# Side-chain swaps in an antibody against a DUF7662 domain

A single asparagine, approached by both antibody chains, stood out in this site on a DUF7662 domain-containing protein from Caulobacteraceae. All structures here were modelled, and every effect on binding came from a calculation rather than a measurement.

Target: MGKYDPLRDYLRRQQAGEFELTFAEIERKLGALLPNSANRPQWWTNVTDPSGSNVQREAWRAAGFEAFLVAGRDRVRFRRVQ

Starting antibody Fv: VH: QVQLKESGPGLVAPSQSLSITCTVSGFSLTDYRVNWVRQPPGKGLEWLGMISAIEIKLYNSALKSRLSISKDNSKSQVFLKMNSLHTDDTARYYCARIQMMSLLYWGQGTTLTVSS VL: DIQMTQSPASLSASVGETVTITCRASGNIDGQLAWYQQKQGKSPQLLVYYADKLLDGVPSRFSGSGSGTQYSLKINSLQPEDFGSYYCQHNYNYPYTFGGGTKLEIK

The predicted pose of the binder on its target:
């Protein structure tokens, strides 16, 4: 099971088209810390990372969502793409 | 509004144990990480460890065998325990809250003196 | 563990001068660096996060820069309230180690 699979599965169960999770709520779902780079907006964008790592972005994209860091609040907005 | 306050014994004999309490207000320990930092007199800052919102705990590698961090979310308290004290552990001890992966809010610190 | 080497250890300057404090990381920290100011007898205070983002309320005469392993804090037009100690800290991965500090004394 991948590190971000619990987040993907949570998002797949959501009926709302837009909502927010705090970093703590996300970490609670993962059972693990977010990496330090998660405080950068780029880490949450739907743009492919040139370094070749996309596992976190694949989790919410596979659930049909895009993600945006809410500046200064340690929280993330998820919006359904459809 | 966000506040952290350390309280501890002040003076402790060598070989004994330290227990310092960080009492927080203005935020929930279920939402934020808390770090411990110490500063020996006239010297620099030393990171000791942290406890996360989900109780993941990480420690300074050199001190790991002697350190324990815990918390009580309902009392808004974080605890630092250190065993087998020696005089080099004399320092001001701070707790601090992470935001933006940086130590944004600091307590005033509490001084520990380890002396016979 | 990533170690931070901070220089100079101490520095004297006059009001109105510009000073630069540097930190070097033993490995790439990808801009994940904070700067703190500590006045004597007080707790550290965050000035800069992400190497170059100024915390709201910090005077614009402070600026951070750097990438990879090399980082700097610059203070333009020093004021009397700027003297004290300055520390860098990386937050790339745990443990979040500090630099050794710089004591800034105003003539």
């Amino acid at each position: 099971m991948g590190k971000y699979d619990p987040l993907r599965d949570y998002l797949r169960r959501q009926q709302a088209g837009e909502f927010e999770l705090t970093f703590a709520e996300i970490e609670r779902k993962l059972g693990a810390l977010l990496p330090n780079s998660a405080n950068r907006p780029q880490w949450w964008t739907n743009v492919t990372d040139p370094s070749g790592s996309n596992v976190q972005r694949e989790a919410w994209r596979a659930a049909g969502f895009e993600a945006f860091l809410v500046a200064g609040r340690d929280r993330v907005r998820f919006r359904r793409v459809q | 509004q966000v506040q952290l306050k350390e309280s501890g014994p002040g003076l402790v004999a060598p070989s004994q144990s330290l227990s310092i309490t960080c009492t927080v207000s203005g935020f929930s320990l279920t939402d934020y990480r808390v770090n411990w930092v110490r500063q020996p007199p006239g010297k620099g800052l030393e990171w000791l460890g942290m406890i996360s919102a989900i109780e993941i705990k990480l420690y300074n590698s050199a001190l790991k065998s002697r350190l324990s961090i815990s918390k009580d979310n309902s009392k808004s308290q974080v605890f630092l325990k250190m065993n087998s004290l020696h005089t080099d552990d004399t320092a001001r001890y701070y707790c601090a809250r992470i935001q933006m992966m940086s130590l944004l809010y600091w307590g005033q610190g509490t001084t520990l003196t380890v002396s016979s | 563990d990533i170690q931070m080497t901070q220089s100079p250890a101490s520095l004297s300057a006059s009001v109105g001068e510009t000073v630069t404090i540097t930190c070097r990381a033993s490995g790439n920290i990808d801009g994940q660096l904070a700067w703190y100011q500590q006045k004597q007898g007080k707790s550290p205070q965050l000035l800069v996060y992400y190497a170059d983002k100024l915390l709201d309320g910090v005077p614009s005469r402070f600026s951070g820069s750097g990438s990879g392993t090399q980082y700097s804090l610059k203070i333009n037009s020093l004021q009397p309230e700027d003297f004290g100690s300055y520390y860098c800290q990386h937050n790339y991965n745990y443990p979040y180690t500090f630099g050794g500090g710089t004591k800034l004394e105003i003539k």

Numbering runs sequentially along each chain. Antibody residues carry HC (heavy chain) or LC (light chain), and unprefixed residues belong to the target.

The asparagine, Asn36, began with hydrogen bonds to LC Tyr96 and the backbones of LC Asn91 and LC Tyr92. The heavy chain covered the stretch from Glu27 to Leu33 and reached the loop around Gly72. Each variant was compared with the parent sequence, the best design up to that point.

## Variant 1

With arginine in place of HC Ser52 and histidine in place of LC Tyr50, predicted affinity decreased sharply. The CDR-H2 serine had grazed Leu33, while the CDR-L2 tyrosine had rested against Asn39 and Arg40 and hydrogen-bonded to the Asn39 backbone. No reliable complex emerged. Arginine may have crowded Leu33, although the swaps were not separated.

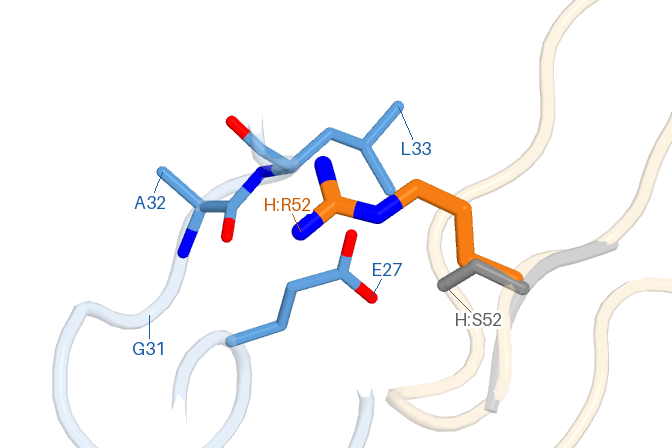
Arginine in place of HC Ser52, overlaid on the parent pose near Leu33, with the old side chain gray, the new one orange and target residues blue. The close-ups each come from a single predicted structure, whose polar contacts are dashed; only those that persist from model to model count as bonds in the text.

## Variant 2

Arginine in place of HC Ile54, with leucine in place of LC Tyr92, was predicted to be highly damaging. The CDR-H2 isoleucine had lain against Glu27, Arg28, Gly31 and Ala32, and the CDR-L3 tyrosine had bound Asn36 through its backbone. The new pose was uncertain, but repulsion between the added arginine and Arg28 may have contributed.

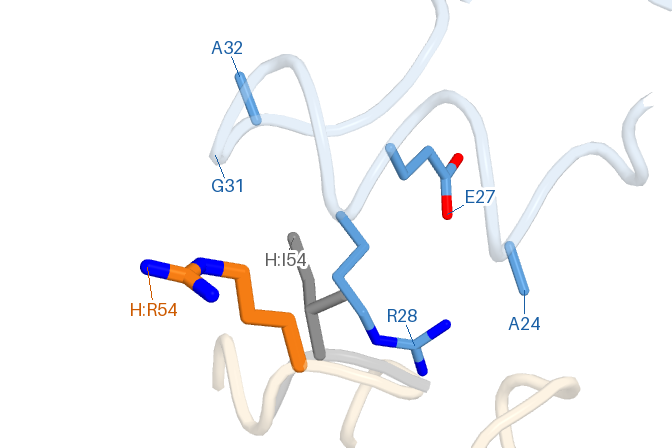
Arginine in place of HC Ile54, overlaid on the parent pose near Glu27 and Arg28.

## Variant 3

Glutamine in place of HC Ile54 came out far behind in the prediction. This swap alone left the antibody without a dependable pose. Flexible, neutral glutamine presumably neither matched the isoleucine's fit against the Glu27 to Ala32 patch nor offered a strong substitute interaction.

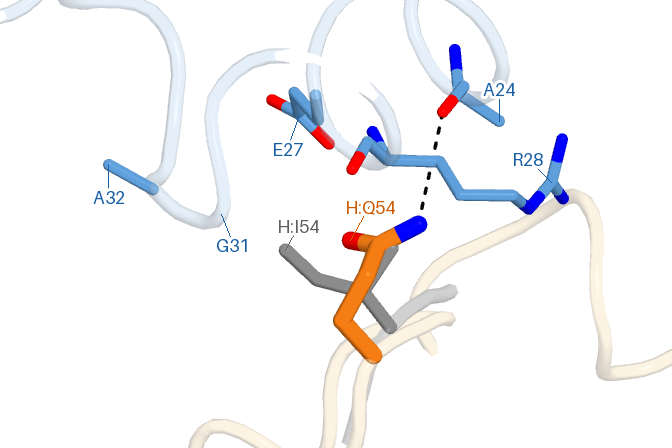
Glutamine in place of HC Ile54, with Glu27, Arg28, Gly31 and Ala32.

## Variant 4

The modelled interface deteriorated severely with tyrosine in place of HC Ile54 and serine in place of HC Met101. The CDR-H3 methionine had nestled against Phe23, Asn36 and Asn39, a reach that serine lacks, and the aromatic ring may have been too bulky near Gly31. Without a credible pose, neither idea could be confirmed.

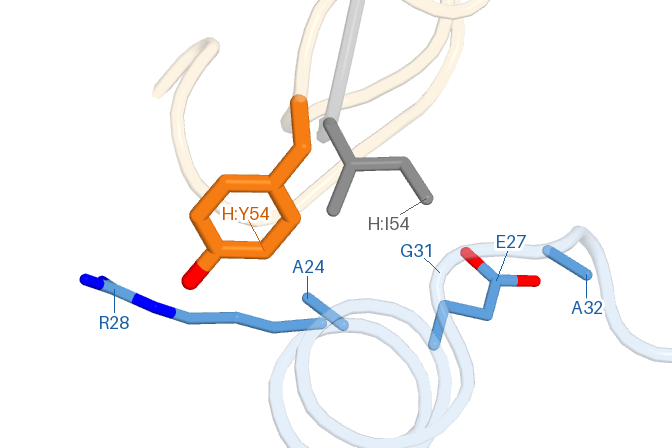
Tyrosine in place of HC Ile54, with Glu27, Arg28, Gly31 and Ala32.

## Variant 5

Serine in place of LC Asn91 and tyrosine in place of LC Asn93 were together predicted to be very harmful. In CDR-L3, the former asparagine had made a backbone hydrogen bond to Asn36, and the latter had just brushed it. Serine retains those backbone atoms, so the failure to dock convincingly might reflect an altered loop shape.

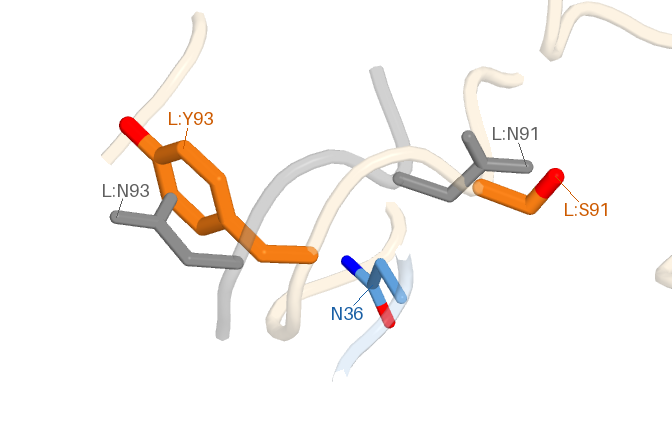
Serine in place of LC Asn91 and tyrosine in place of LC Asn93, beside Asn36.

## Variant 6

With serine in place of LC Tyr50, predicted affinity increased. The tyrosine's hydrogen bond to the Asn39 backbone and its packing on Asn39 and Arg40 gave way to a faint touch on Asn39. These losses did not explain the gain, though the large ring may have fitted awkwardly. The variant became the parent sequence.

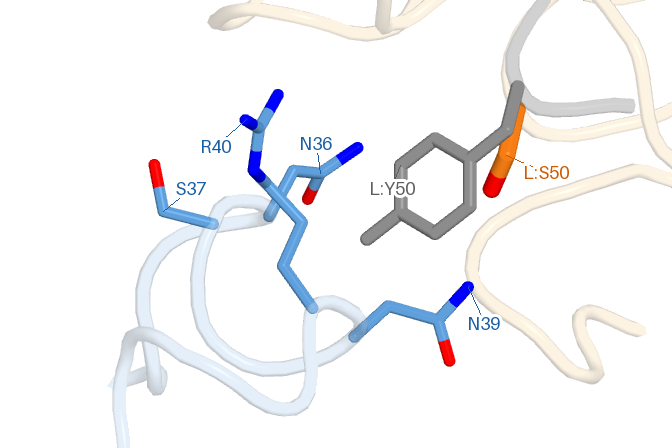
Serine in place of LC Tyr50, near Asn39 and Arg40.

## Variant 7

Alanine in place of HC Leu58, with arginine in place of LC Tyr49, came out far ahead in the prediction. The CDR-H2 leucine had skimmed Leu33, whereas alanine made no lasting contact. At the framework position, arginine touched Asn39 as lightly as tyrosine had. The contacts left the gain unexplained, and both swaps were carried forward.

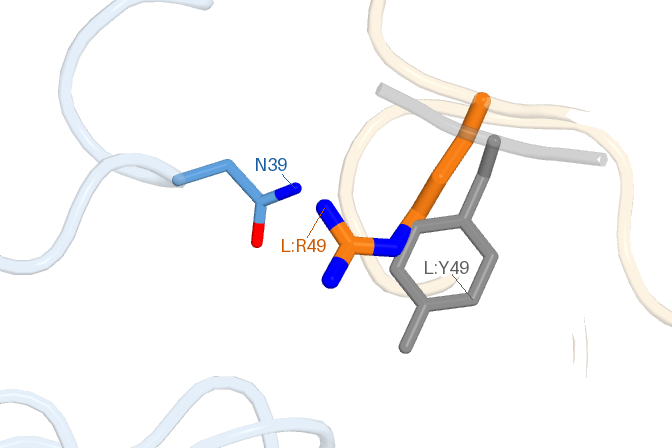
Arginine in place of LC Tyr49, beside Asn39.

## Variant 8

Leucine in place of HC Arg33 and tyrosine in place of HC Ala53 were predicted to be strongly damaging. The CDR-H1 arginine had formed a salt bridge with Glu27, leaned on Leu33 and hydrogen-bonded to the Leu34 backbone. Leucine can supply neither polar interaction, and tyrosine added bulk where alanine had grazed Ala24 and Arg28. Either could explain why no trustworthy pose remained.

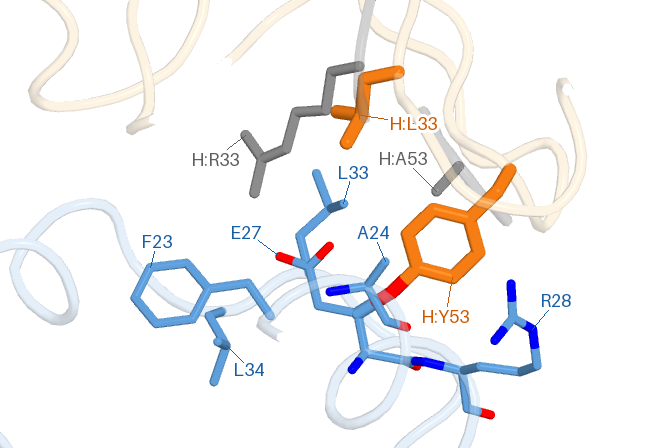
Leucine in place of HC Arg33 and tyrosine in place of HC Ala53, near Glu27, Arg28 and Leu33.

## Variant 9

Predicted affinity decreased steeply with valine in place of HC Ile54 and aspartate in place of LC Tyr94. The complex was too uncertain to interpret. Valine may have covered less of the Glu27 to Ala32 patch, while aspartate put a charge where the tyrosine had lightly met hydrophobic Leu33.

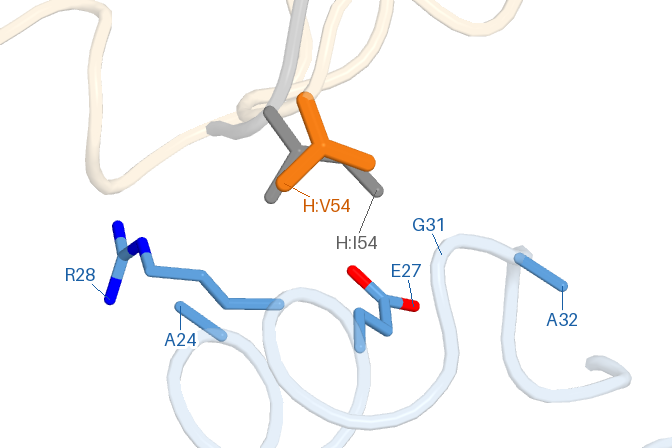
Valine in place of HC Ile54, with Glu27, Arg28, Gly31 and Ala32.

## Variant 10

Phenylalanine in place of HC Tyr32, with threonine in place of HC Ser52, fell far behind in the prediction. The tyrosine's marginal contact with Asp74 disappeared, and threonine pressed on Leu33, which serine had only skimmed. Closer contact was not necessarily useful, since the extra methyl group may have strained the fit.

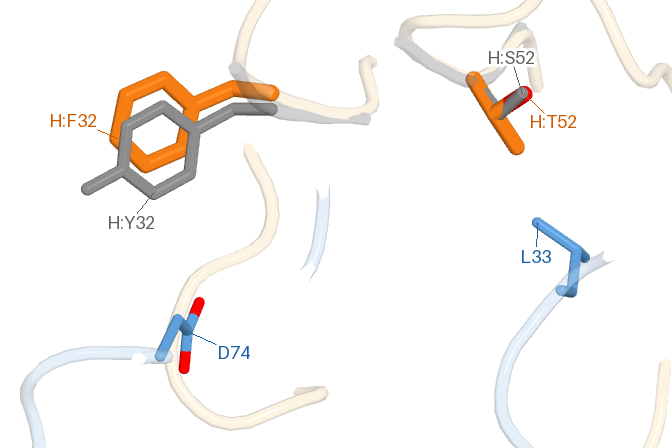
Phenylalanine in place of HC Tyr32 and threonine in place of HC Ser52, with Asp74 and Leu33.

## Variant 11

The modelled interface deteriorated greatly with tyrosine in place of LC Arg49 and aspartate in place of LC Asn93. A light touch on Asn39 vanished, and LC position 93 had no persistent contact before or after, leaving the drop unexplained. The result fitted a benefit from LC Arg49, but the aspartate could also have been responsible.

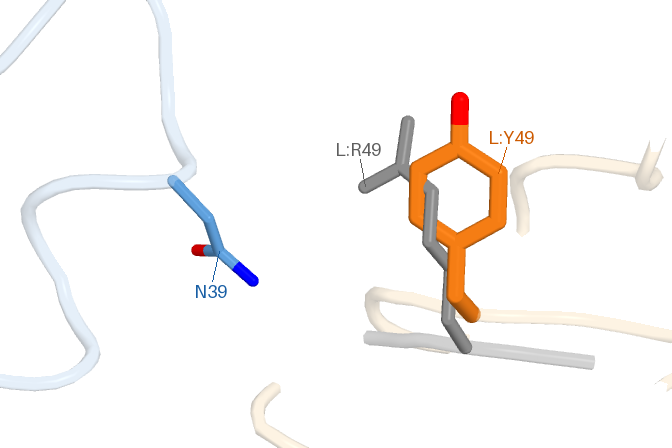
Tyrosine in place of LC Arg49, near Asn39.

## Variant 12

Serine in place of HC Ile56 and threonine in place of HC Met101 were predicted to be severely harmful. The isoleucine had covered Ala32 and Leu33, and the methionine had reached Phe23, Asn36 and Asn39. Shorter, polar side chains probably weakened the packing at one or both spots, and no convincing pose was found.

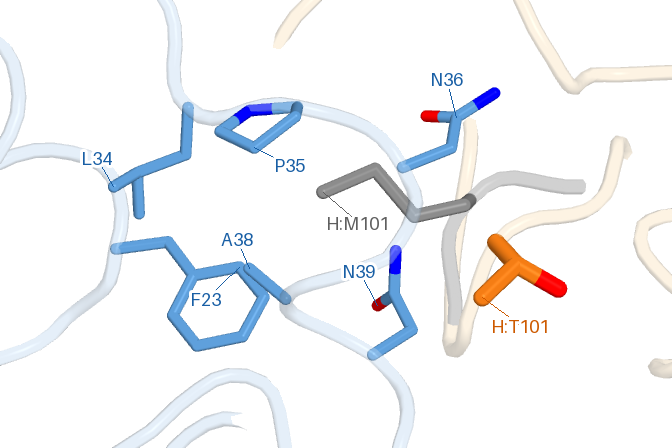
Threonine in place of HC Met101, with Phe23, Asn36 and Asn39.

## Variant 13

Aspartate in place of HC Ile54, with histidine in place of LC Gln32, was predicted to be tolerated, with little net change. Aspartate traded the isoleucine's broad coverage for packing and a salt bridge with Arg28. The CDR-L1 histidine retained glutamine's contact with Asn36, added packing on Ser37 and hydrogen-bonded to Ser37 and Arg40. These gains may have offset the lost coverage, and the parent sequence stayed.

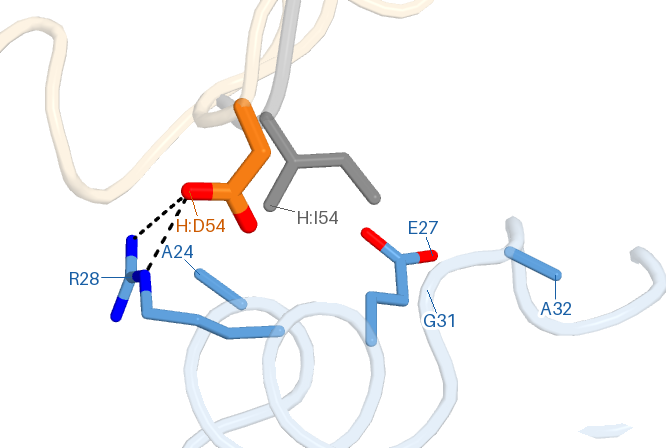
Aspartate in place of HC Ile54, with Glu27, Arg28, Gly31 and Ala32.

## Variant 14

With glycine in place of HC Arg33 and leucine in place of HC Met101, predicted affinity decreased drastically. No reliable binding mode survived. Glycine removed the side chain that paired with Glu27, and branched leucine may not have followed methionine's path toward Phe23. Their separate costs remained unknown.

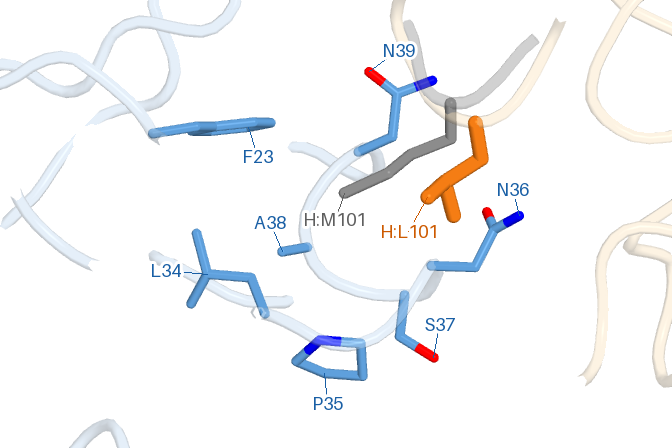
Leucine in place of HC Met101, overlaid on the parent pose near Phe23, Asn36 and Asn39.

## Variant 15

Isoleucine in place of HC Ser52 was predicted to be very damaging on its own. A marginal contact with Leu33 gave way to an unresolved pose. Together with the arginine and threonine variants, this suggested little room for anything larger than serine, even beside a hydrophobic target residue.

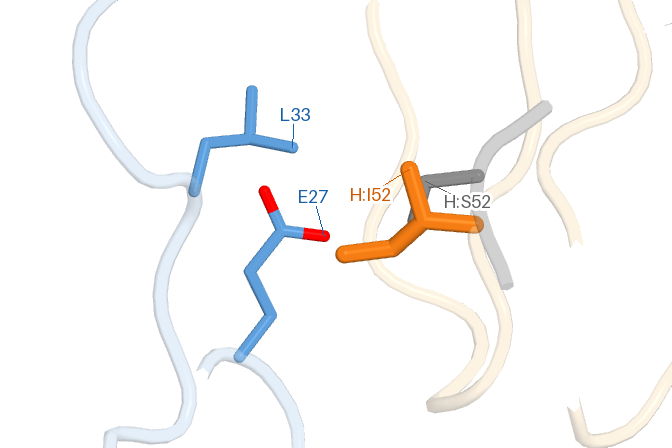
Isoleucine in place of HC Ser52, near Glu27 and Leu33.

## Variant 16

The modelled interface improved with isoleucine in place of HC Ser102 and histidine in place of LC Ser50. Histidine settled against Asn39, which serine had only brushed, while HC position 102 still had no stable target contact. HC Met100 gained packing on Asn39, Leu69 and Arg73, although LC Asp30 lost a salt bridge with Arg40 and LC Gln32 its packing on Asn36.

A repositioned CDR-H3 may have outweighed those losses, and both swaps entered the parent sequence. In hindsight, the arginine looked the likelier problem in variant 1, which had contained the same histidine.

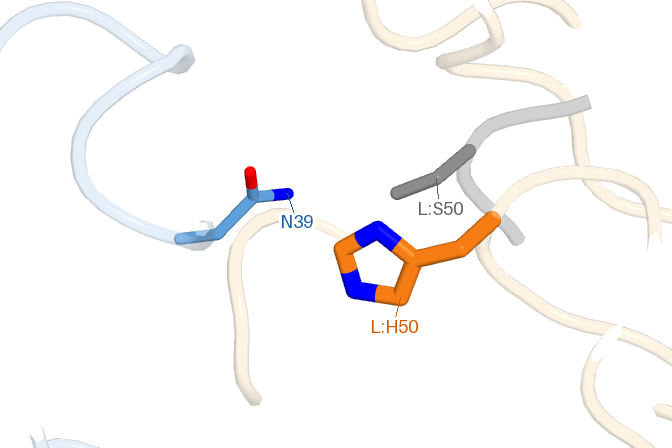
Histidine in place of LC Ser50, beside Asn39.

## Variant 17

Aspartate in place of LC Asn91, with histidine in place of LC Tyr92, came out far behind in the prediction. Aspartate kept the backbone bond to Asn36 and added side-chain hydrogen bonding and packing there, while histidine lost tyrosine's faint contact with it.

Elsewhere, HC Arg33 bonded to the Leu34 backbone, HC Met100 met Asn36 and HC Ile102 met Asp74. However, HC Gln99 lost its hydrogen bond to the Gly72 backbone, and HC Met100 left Leu69 and Gly72. Loosening that region, or burying a charge, may have cost more than was gained.

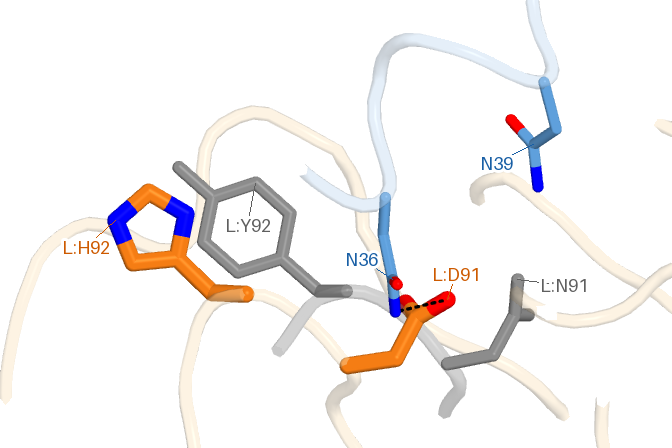
Aspartate in place of LC Asn91 and histidine in place of LC Tyr92, near Asn36 and Asn39.

## Variant 18

Glutamate in place of HC Ala58 and asparagine in place of LC Asp30 were predicted to be harmless but brought no clear gain. Neither side chain at HC position 58 engaged the target steadily. The bond from LC position 30 to Arg40 persisted, presumably because it used the backbone. The parent sequence was retained.

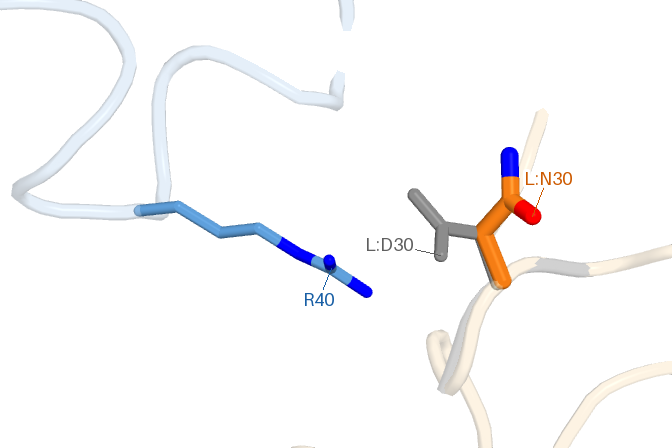
Asparagine in place of LC Asp30, beside Arg40.

## The resulting design

Variant 16 was best overall, with a confidently modelled interface and a large predicted advantage over the start. It carried HC Ala58, HC Ile102, LC Arg49 and LC His50.

Final sequence: VH: QVQLKESGPGLVAPSQSLSITCTVSGFSLTDYRVNWVRQPPGKGLEWLGMISAIEIKAYNSALKSRLSISKDNSKSQVFLKMNSLHTDDTARYYCARIQMMILLYWGQGTTLTVSS VL: DIQMTQSPASLSASVGETVTITCRASGNIDGQLAWYQQKQGKSPQLLVRHADKLLDGVPSRFSGSGSGTQYSLKINSLQPEDFGSYYCQHNYNYPYTFGGGTKLEIK

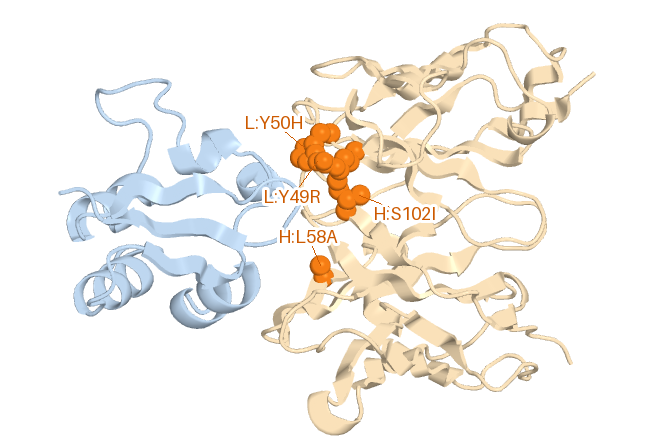
The final complex, with the target pale blue, the antibody pale orange and side chains differing from the start as orange spheres.

## What the target wants

The predictions favored keeping the central contacts and adjusting their surroundings. These included positively charged HC Arg33 opposite Glu27, hydrophobic HC Ile56 over Ala32 and Leu33, and long, flexible HC Met101 against Phe23, although each was changed only in paired swaps. At HC position 54 they favored isoleucine, with aspartate facing Arg28 as an alternative seen only alongside LC His32.

Asn36 was held by hydrogen bonds from LC Tyr96 and the LC Asn91 backbone, while HC Gln99 and HC Met100 engaged the Gly72 to Asp74 loop. Near Asn39, the predictions preferred something smaller than tyrosine at LC position 50, and possibly arginine at LC position 49.

They argued against enlarging HC Ser52, removing the partner of Glu27, shortening HC Met101, or remodelling CDR-L3 for extra contacts with Asn36 at the expense of the heavy chain's hold.